# Engineering a nanobody against dynein light chain

The target is a dynein light chain from the fish group Clupeocephala. The site combines a helix bearing glutamates and hydrophobic side chains with a neighbouring loop that presents a phenylalanine and a proline.

Target sequence: MAETVDGKKEDADYKRVQSFPLIRHTDMPEEMRVETMELCVTACEKFASNNESAAKMIKESMDKKFGSSWHVVIGEGFGFEVSHEVKNLLYMFFGGSLAVCVWKCS

Starting binder, a nanobody of 119 residues: QLQLQESGPGLVKPSETLSLTCTVSGGSISIKGYFWGWIRQPPGKGLEWIGHIRHTGSAYYEPSLENRVTISVDTSKNQFSLKLSSVTAADTAVYYCARINYYGDIDHRGQGTLVTVSS

Structure prediction before any mutation:
Amino acid sequence: MAETVDGKKEDADYKRVQSFPLIRHTDMPEEMRVETMELCVTACEKFASNNESAAKMIKESMDKKFGSSWHVVIGEGFGFEVSHEVKNLLYMFFGGSLAVCVWKCS
Amino acid sequence: QLQLQESGPGLVKPSETLSLTCTVSGGSISIKGYFWGWIRQPPGKGLEWIGHIRHTGSAYYEPSLENRVTISVDTSKNQFSLKLSSVTAADTAVYYCARINYYGDIDHRGQGTLVTVSS
């Protein structure tokens, strides 16, 4: 993680990406992205050593709140490319290296 | 109108603890979707991120400072705080409190307070 992010952030922002949760990409509306991010962070904090349990919690909660079918991948060092319903994708980092990707696709 | 204001001593002796409070007015610290953070600018240098905290009390720190820094939130007073222990002259800086969105952008910042570590 050495990339300069597009020009509107202070140097301090670059260092934060290494230490805390940060949305990297989402097409969700603001209210949905806030709720989804809060859920993802909560799940990763609760199941800090068990990505399968974290992913299950996220999927179940998203299905209940926003309708099925949601999919979740959590891990390090993966790339992804998925087809998803418009406005139903969130990709974030937790702890700098753990990636969480959440999307809806029926 | 959301405002953030730093308060605390402007002079701290070496080896002691630097302690600052940020008072949030015109909005709630319990709002979802934000981090509440501390940054600083040493004389003649760029901004340095110290750490931040969510409304839940979950805190995240710059790794090089992690063993000396504590950030806490008091939702009943609509405040969050910084404690930095074992200070040296290198900790002299203007300290700012800030609200940071989940993309990492600072959307509100205090005016800053100079803290001098004086031997």
């Amino acid at each position: 993680m050495a990339e300069t992010v597009d020009g509107k952030k202070e140097d301090a922002d670059y260092k934060r990406v290494q230490s805390f949760p940060l949305i990297r990409h989402t097409d969700m509306p603001e209210e949905m992205r806030v709720e989804t991010m809060e859920l993802c962070v909560t799940a990763c904090e609760k199941f800090a050593s068990n990505n399968e349990s974290a992913a299950k919690m996220i999927k179940e909660s998203m299905d209940k709140k926003f309708g099925s079918s949601w999919h979740v991948v959590i891990g390090e060092g993966f790339g992804f490319e998925v087809s998803h319903e418009v406005k139903n994708l969130l990709y974030m980092f937790f702890g700098g290296s753990l990636a969480v990707c959440v999307w809806k696709c029926s | 109108q959301l405002q953030l204001q730093e308060s605390g001593p402007g002079l701290v002796k070496p080896s002691e603890t630097l302690s600052l409070t940020c008072t949030v007015s015109g909005g709630s610290i319990s709002i979802k979707g934000y981090f509440w953070g501390w940054i600083r600018q040493p004389p003649g240098k760029g901004l340095e991120w110290i750490g931040h905290i969510r409304h839940t009390g979950s805190a995240y720190y710059e790794p090089s400072l992690e063993n000396r820094v504590t950030i806490s939130v008091d939702t009943s007073k609509n405040q969050f705080s910084l404690k930095l222990s074992s200070v040296t002259a290198a900790d002299t800086a203007v300290y700012y409190c800030a609200r940071i969105n989940y993309y990492g952008d600072i959307d509100h910042r205090g005016q800053g307070t100079l803290v001098t570590v004086s031997s």

All structures and binding effects here are model predictions, so experiments might show something different. Numbering is sequential along each chain and follows no antibody scheme. Each round makes replacements in the binder and compares the variant with the parent sequence, the best design so far. Only improvements are carried forward.

## Round 1: p.His52Trp + p.His55Tyr

In the binder's second complementarity-determining region (CDR2), His52 rests against target Phe20 and His55 hydrogen-bonds to target Glu38. The predicted effect of this pair on binding is a probable wash.

Trp52 reaches both target Phe20 and Pro21, while Tyr55 only grazes Glu38, and the pose shifts. Broader ring packing may offset the lost hydrogen bond.

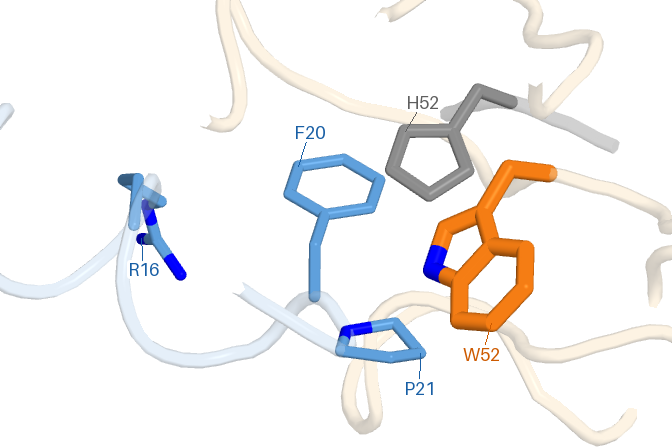
The p.His52Trp replacement beside target Arg16, Phe20 and Pro21, with the old side chain gray, the new one orange and target residues blue. Here and below, any dashes link polar atoms that lie close in one sampled model; the text counts only contacts that most of the models share.

## Round 2: p.Lys32Ser + p.Tyr60Ala

CDR1 Lys32 forms a salt bridge with target Glu35 and touches Glu38. CDR2 Tyr60 covers target Phe20 and Pro21 and hydrogen-bonds to Glu45. For this pair, predicted binding is lower.

Ser32 retains only the target Glu38 contact, and Ala60 merely brushes target Ser19. The binder shifts, separating its Tyr102 from target Ile23. Removing the large tyrosine is a plausible cause, although the lysine's share is not separated.

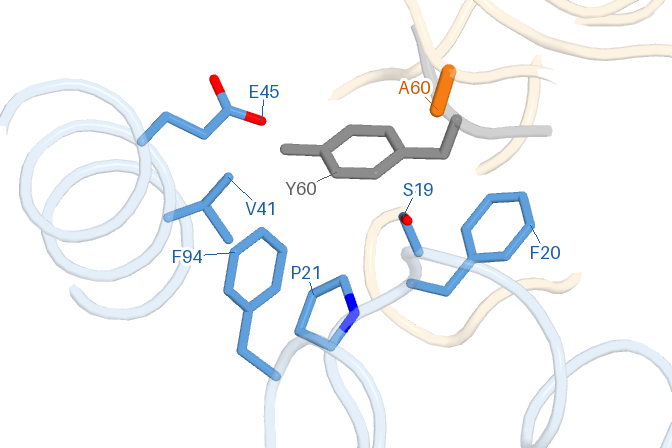
The p.Tyr60Ala replacement near target Ser19, Phe20, Pro21 and Glu45.

## Round 3: p.Phe35Tyr + p.Arg54Tyr

CDR1 Phe35 lies against target Phe20 and Pro21. CDR2 Arg54 forms salt bridges with target Glu38 and Glu45 and touches Val41. Under these replacements, modelled binding is worse.

Tyr35 keeps target Phe20 and hydrogen-bonds to the Pro21 backbone. Tyr54 engages only target Glu38, and binder Lys32 loses its contacts. Holding one glutamate where arginine holds two may explain the decline.

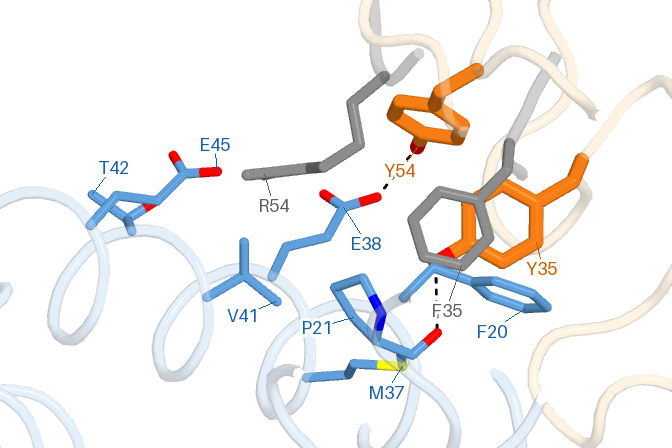
The p.Phe35Tyr + p.Arg54Tyr replacements with target Phe20, Pro21, Glu38 and Glu45.

## Round 4: p.Arg54His + p.Asp105Tyr

Binder Arg54 spans target Glu38 and Glu45, whereas CDR3 Asp105 has no persistent partner on the target. With this pair, predicted binding goes down sharply.

The variant cannot be placed reliably on the target, so there are no new contacts to interpret. The shorter histidine may fail to span the glutamates in this parent sequence, but Tyr105 could also be responsible.

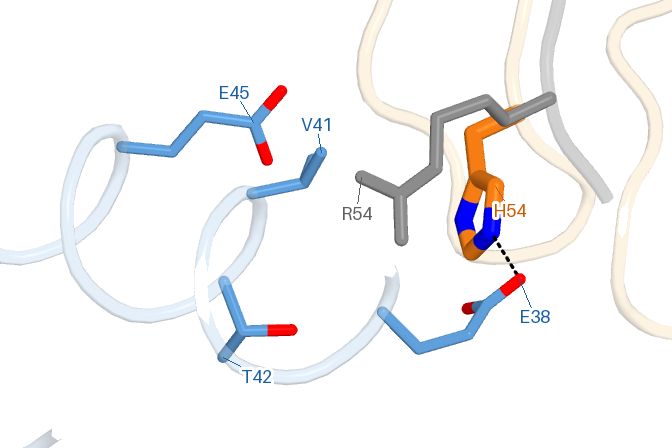
The p.Arg54His replacement with target Glu38, Val41, Thr42 and Glu45.

## Round 5: p.Ser58Pro + p.Tyr61Leu

In CDR2, Ser58 hydrogen-bonds to target Glu45 and Tyr61 skims target Ser19. This variant is expected to bind less tightly than the parent sequence.

Pro58 touches target Glu45 but cannot donate a hydrogen bond, and Leu61 makes no lasting contact. Binder His55 and Tyr102 each lose a hydrogen bond too. Proline restricts the backbone and may distort CDR2, though neither replacement is tested alone.

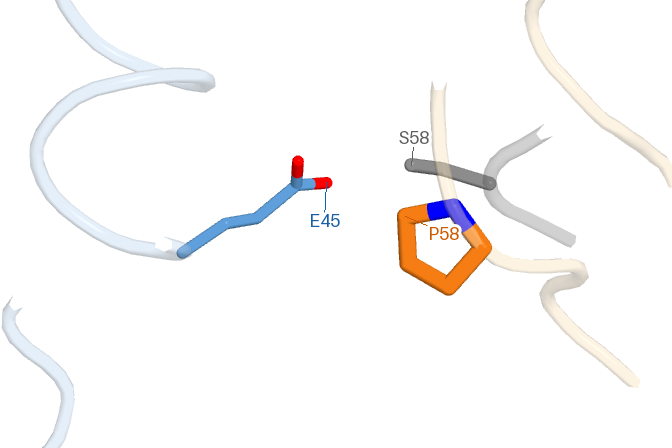
The p.Ser58Pro replacement beside target Glu45.

## Round 6: p.Arg54Tyr

Binder Arg54, the partner of target Glu38, Val41 and Glu45, is now replaced on its own. According to the prediction, the variant binds far worse than the parent sequence.

No dependable pose emerges. A bulky ring with one hydroxyl probably substitutes poorly for a side chain that bonds to two carboxylates. The milder loss in round 3 suggests that binder Tyr35 partly compensates there.

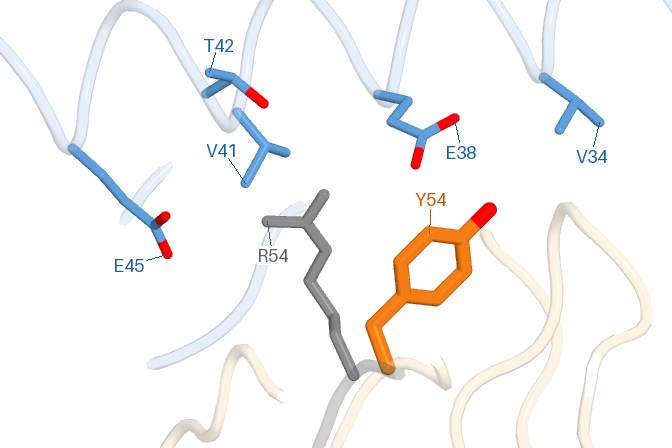
The p.Arg54Tyr replacement with target Glu38, Val41 and Glu45.

## Round 7: p.Gly33His + p.His52Tyr

CDR1 Gly33 lies just within reach of target Val34 and Glu38, and binder His52 contacts target Phe20. The computed effect on binding is a probable impairment.

His33 packs against both of those helix residues, while Tyr52 covers target Phe20 and Pro21 and bonds to the Phe20 backbone. However, the binder shifts, losing its Lys32 salt bridge and some Tyr102 packing. The added bulk seems to buy local contacts at the expense of others.

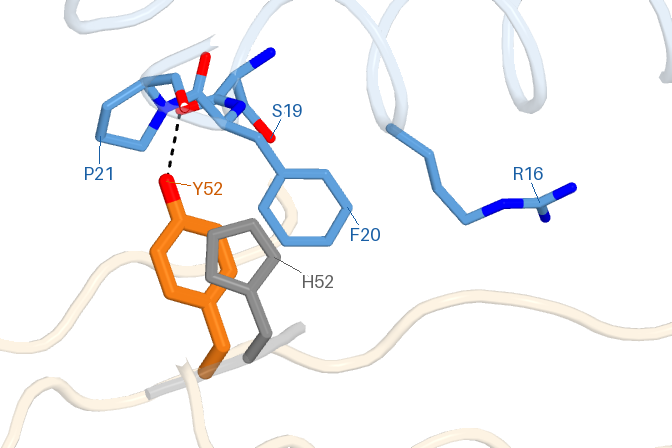
The p.His52Tyr replacement near target Ser19, Phe20 and Pro21.

## Round 8: p.Arg54Asn + p.Gly104His

Binder Arg54 pairs with target Glu38 and Glu45, and CDR3 Gly104 grazes target Leu22. For this pair, predicted binding is much lower.

The placement is too uncertain to assign contacts. Asparagine may be too short to link the glutamates, and replacing the flexible glycine may also strain CDR3.

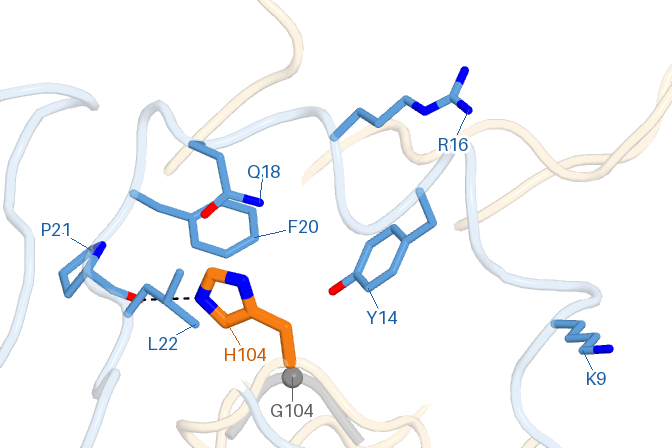
The p.Gly104His replacement with target Arg16, Phe20, Pro21 and Leu22.

## Round 9: p.Gly33Ala + p.Ile106Val

Binder Gly33 lightly touches target Val34 and Glu38, while CDR3 Ile106 makes no stable contact. Under these replacements, modelled binding is essentially unaffected.

The Ala33 backbone hydrogen-bonds to target Glu38, and Val106 remains unengaged. A shift adds packing elsewhere but breaks the binder's Lys32 salt bridge and Tyr102 backbone bond. Gains and losses apparently cancel.

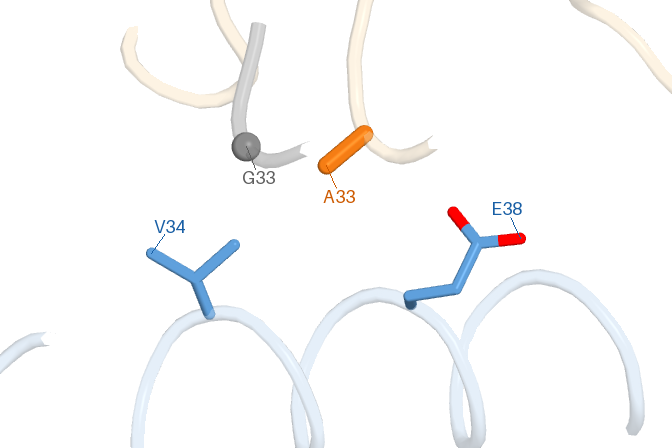
The p.Gly33Ala replacement beside target Val34 and Glu38.

## Round 10: p.Tyr60Leu

Binder Tyr60 packs against target Phe20 and Pro21 while hydrogen-bonding to Glu45. With leucine there, predicted binding goes down.

Leu60 contacts only target Ser19, and the shifted binder loses its Lys32 salt bridge and its Tyr102 contacts with target Ile23. Together with round 2, this suggests that hydrophobicity is insufficient here: tyrosine offers both a broad ring and a hydroxyl for the glutamate.

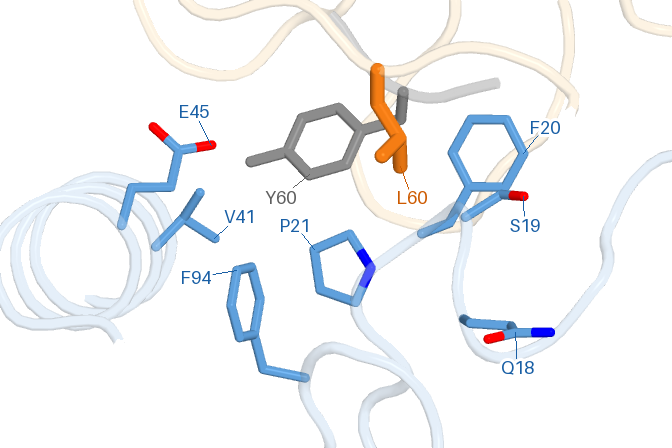
The p.Tyr60Leu replacement near target Ser19, Phe20, Pro21 and Glu45.

## Round 11: p.Ser58Tyr + p.Tyr102Leu

Binder Ser58 hydrogen-bonds to target Glu45. CDR3 Tyr102 packs against target Ile23, Met37 and Glu38, with a backbone-to-backbone hydrogen bond to Ile23 and another hydrogen bond to Glu38. This variant is expected to bind more tightly than the parent sequence, and both replacements are carried forward.

Tyr58 lies against target Glu45, and Leu102 against target Pro21, Met37 and Glu38. The pose shifts, bringing binder His52 onto target Ser19 and breaking the binder's Lys32 salt bridge. Leucine plausibly suits the nonpolar proline and methionine, while tyrosine offers more packing surface than serine. This round cannot divide the credit.

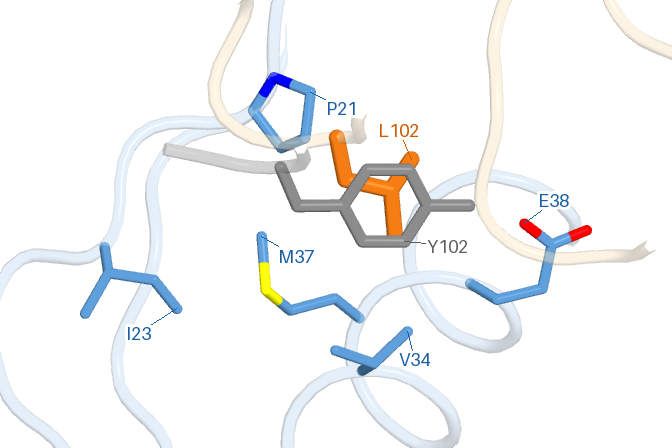
The p.Tyr102Leu replacement among target Pro21, Ile23, Met37 and Glu38.

## Round 12: p.Arg54Gly + p.Asn101His

In the new parent sequence, binder Arg54 bridges target Glu38 and Glu45, touches Val41 and hydrogen-bonds to Thr42. CDR3 Asn101 brushes target Phe20. According to the prediction, the variant binds far worse.

No trustworthy arrangement is found. Glycine has no side chain to maintain the polar network, which is a likely cause, although His101 may contribute.

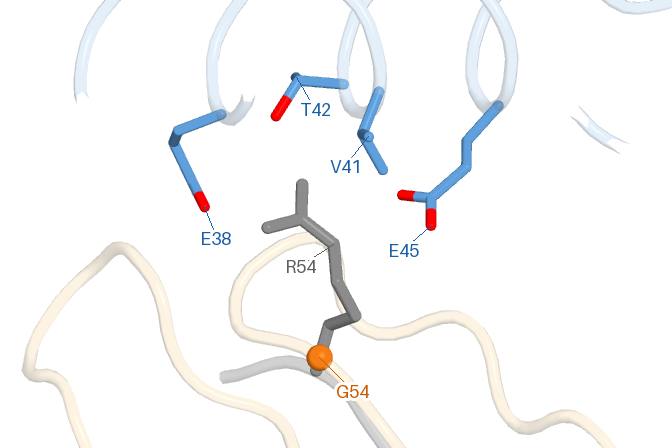
The p.Arg54Gly replacement, overlaid on the parent pose, with target Glu38, Val41, Thr42 and Glu45.

## Round 13: p.Lys32Pro

Binder Lys32 now only rests against target Glu38. The predicted effect of proline on binding is a probable wash.

Pro32 preserves that contact, and binder Tyr103 gains one with target Val34. With its salt bridge already gone, the lysine's charge appears dispensable.

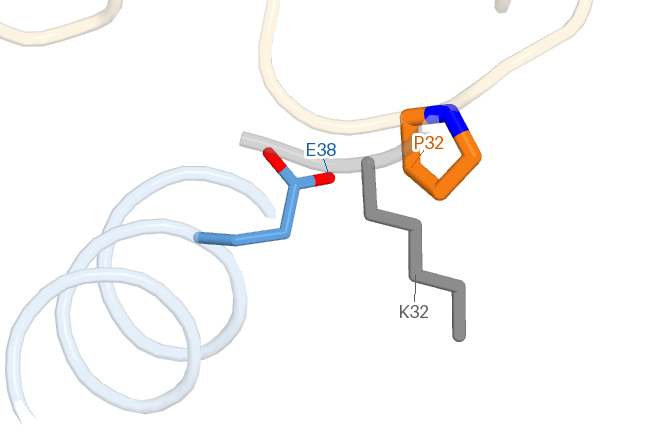
The p.Lys32Pro replacement beside target Glu38.

## Round 14: p.Ile106Tyr

Ile106, in CDR3, has no consistent contact with the target. For p.Ile106Tyr, predicted binding is higher, and the replacement joins the parent sequence.

Tyr106 only grazes target Arg16, but the backbone of binder Gly104 now hydrogen-bonds to that arginine. Some packing is lost elsewhere, and binder Lys32 approaches the like-charged target Lys65. The contacts do not clearly explain the gain, which may come indirectly from the shape of CDR3.

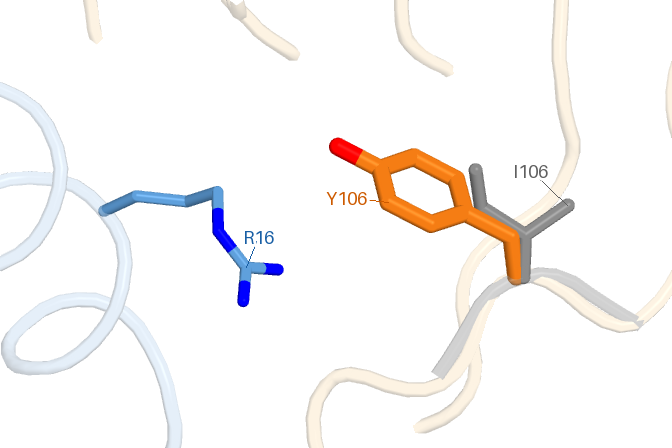
The p.Ile106Tyr replacement near target Arg16, with the earlier binder overlaid on the variant's pose.

## Round 15: p.Tyr58Asn + p.Ile100Trp

Binder Tyr58 packs against target Glu45, and CDR3 Ile100 against target Phe20. Under these replacements, modelled binding is worse.

Both new residues keep the same partners, and binder Thr56 even adds a hydrogen bond to target Glu45, so the contacts leave the loss unexplained. Asparagine may offer too little surface, or tryptophan too much bulk.

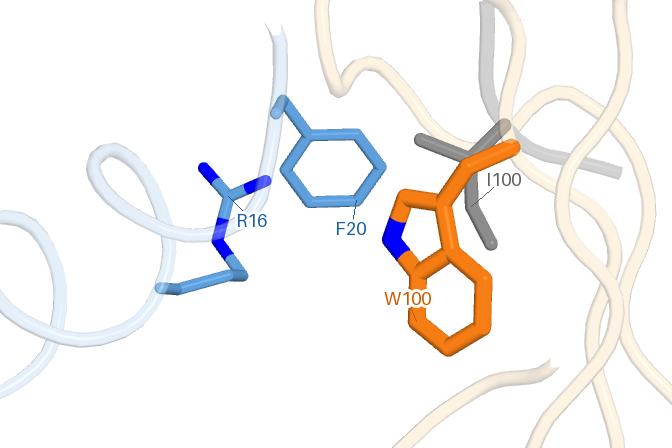
The p.Ile100Trp replacement near target Arg16 and Phe20.

## Round 16: p.Tyr58Ser + p.Leu102Tyr

Binder Tyr58 contacts target Glu45, and binder Leu102 contacts target Pro21 and Met37. With both returned to their starting residues, predicted binding goes down sharply.

Ser58 and Tyr102 recover their original hydrogen bonds, and the binder's Lys32 salt bridge returns. In the shifted pose, however, binder Phe35 leaves target Phe20 and binder His52 loses its bond to target Ser19. The fit allowed by Tyr58 and Leu102 apparently outweighs the restored polar contacts.

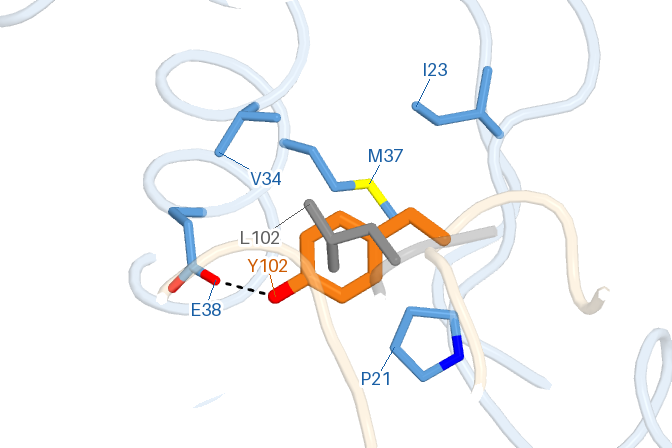
The p.Leu102Tyr replacement among target Pro21, Ile23, Met37 and Glu38.

## Round 17: p.Phe35Tyr + p.Arg54His

Binder Phe35 rests on target Phe20, while binder Arg54 engages target Glu38, Val41, Thr42 and Glu45. This variant is expected to bind more tightly than the parent sequence, and both replacements are kept.

Tyr35 covers target Phe20 and Pro21. His54 hydrogen-bonds to both glutamates and packs against target Thr42 and Glu45. The pose shifts, adding a bond from binder Thr56 to target Glu45 and removing that from binder Gly104 to target Arg16.

With two ring nitrogens, histidine can apparently link the glutamates without salt bridges. Its different fate in round 4 may reflect either the companion replacement or the altered parent sequence.

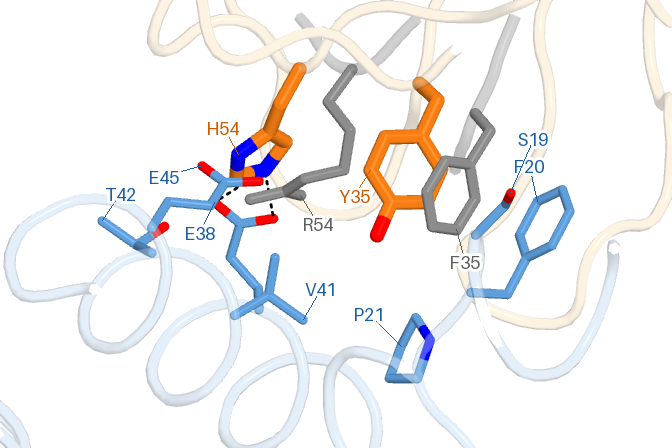
The p.Phe35Tyr + p.Arg54His replacements with target Phe20, Pro21, Glu38, Thr42 and Glu45.

## Round 18: p.Tyr58Ser

Binder Tyr58, lying against target Glu45, is now replaced alone. According to the prediction, the variant binds far worse than the parent sequence.

Ser58 finds no stable partner, and the binder adopts a different pose. The aromatic ring probably helps to hold this interface in its orientation.

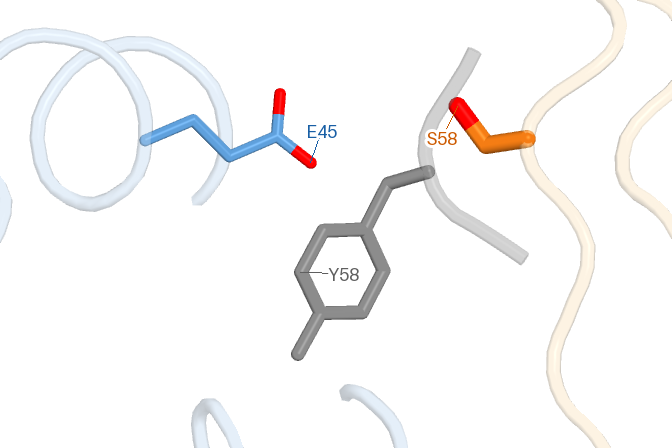
The p.Tyr58Ser replacement beside target Glu45.

## What the target asks of a binder

The best design is the round 17 variant, p.Phe35Tyr + p.Arg54His + p.Ser58Tyr + p.Tyr102Leu + p.Ile106Tyr relative to the start. It is predicted to bind far better than the starting nanobody, with a confidently modelled interface.

Final sequence: QLQLQESGPGLVKPSETLSLTCTVSGGSISIKGYYWGWIRQPPGKGLEWIGHIHHTGYAYYEPSLENRVTISVDTSKNQFSLKLSSVTAADTAVYYCARINLYGDYDHRGQGTLVTVSS

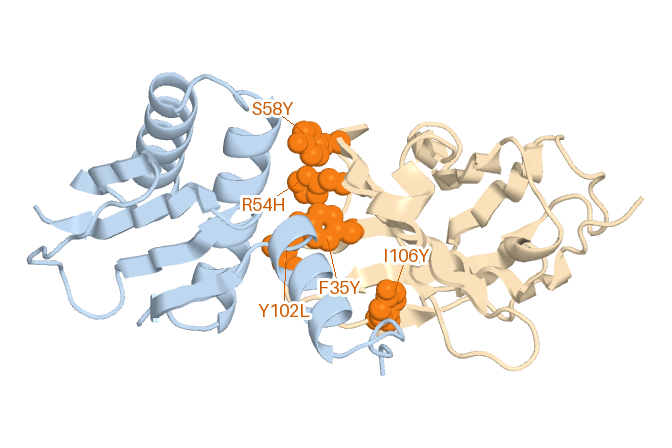
The final complex, with the target pale blue, the binder pale orange and side chains that differ from the start as orange spheres.

The predictions favor hydrogen-bond donors facing the target's acidic helix. Binder His55 and the Gly33 backbone serve target Glu38, binder Thr56 and Tyr60 serve target Glu45, and binder Tyr103 reaches target Glu30. Binder position 54 does best when it engages both Glu38 and Glu45, as arginine does initially and histidine does in the final context.

They also favor packing around this polar centre. Binder Tyr35, His52 and Ile100 gather around target Phe20, the aromatic Tyr58 lies against target Glu45, and the aliphatic Leu102 meets target Met37, though its benefit is never isolated. Tyrosine is preferred at binder position 106 despite little direct contact, while position 32 tolerates proline.

The replacements to avoid, on these predictions, are tyrosine at binder position 54, leucine at 60 and serine at 58 in the final interface. Paired replacements also cast doubt on glycine or asparagine at 54, proline or asparagine at 58, and alanine at 60. Throughout, the favored side chain is the one that suits the whole pose, even when another makes more hydrogen bonds locally.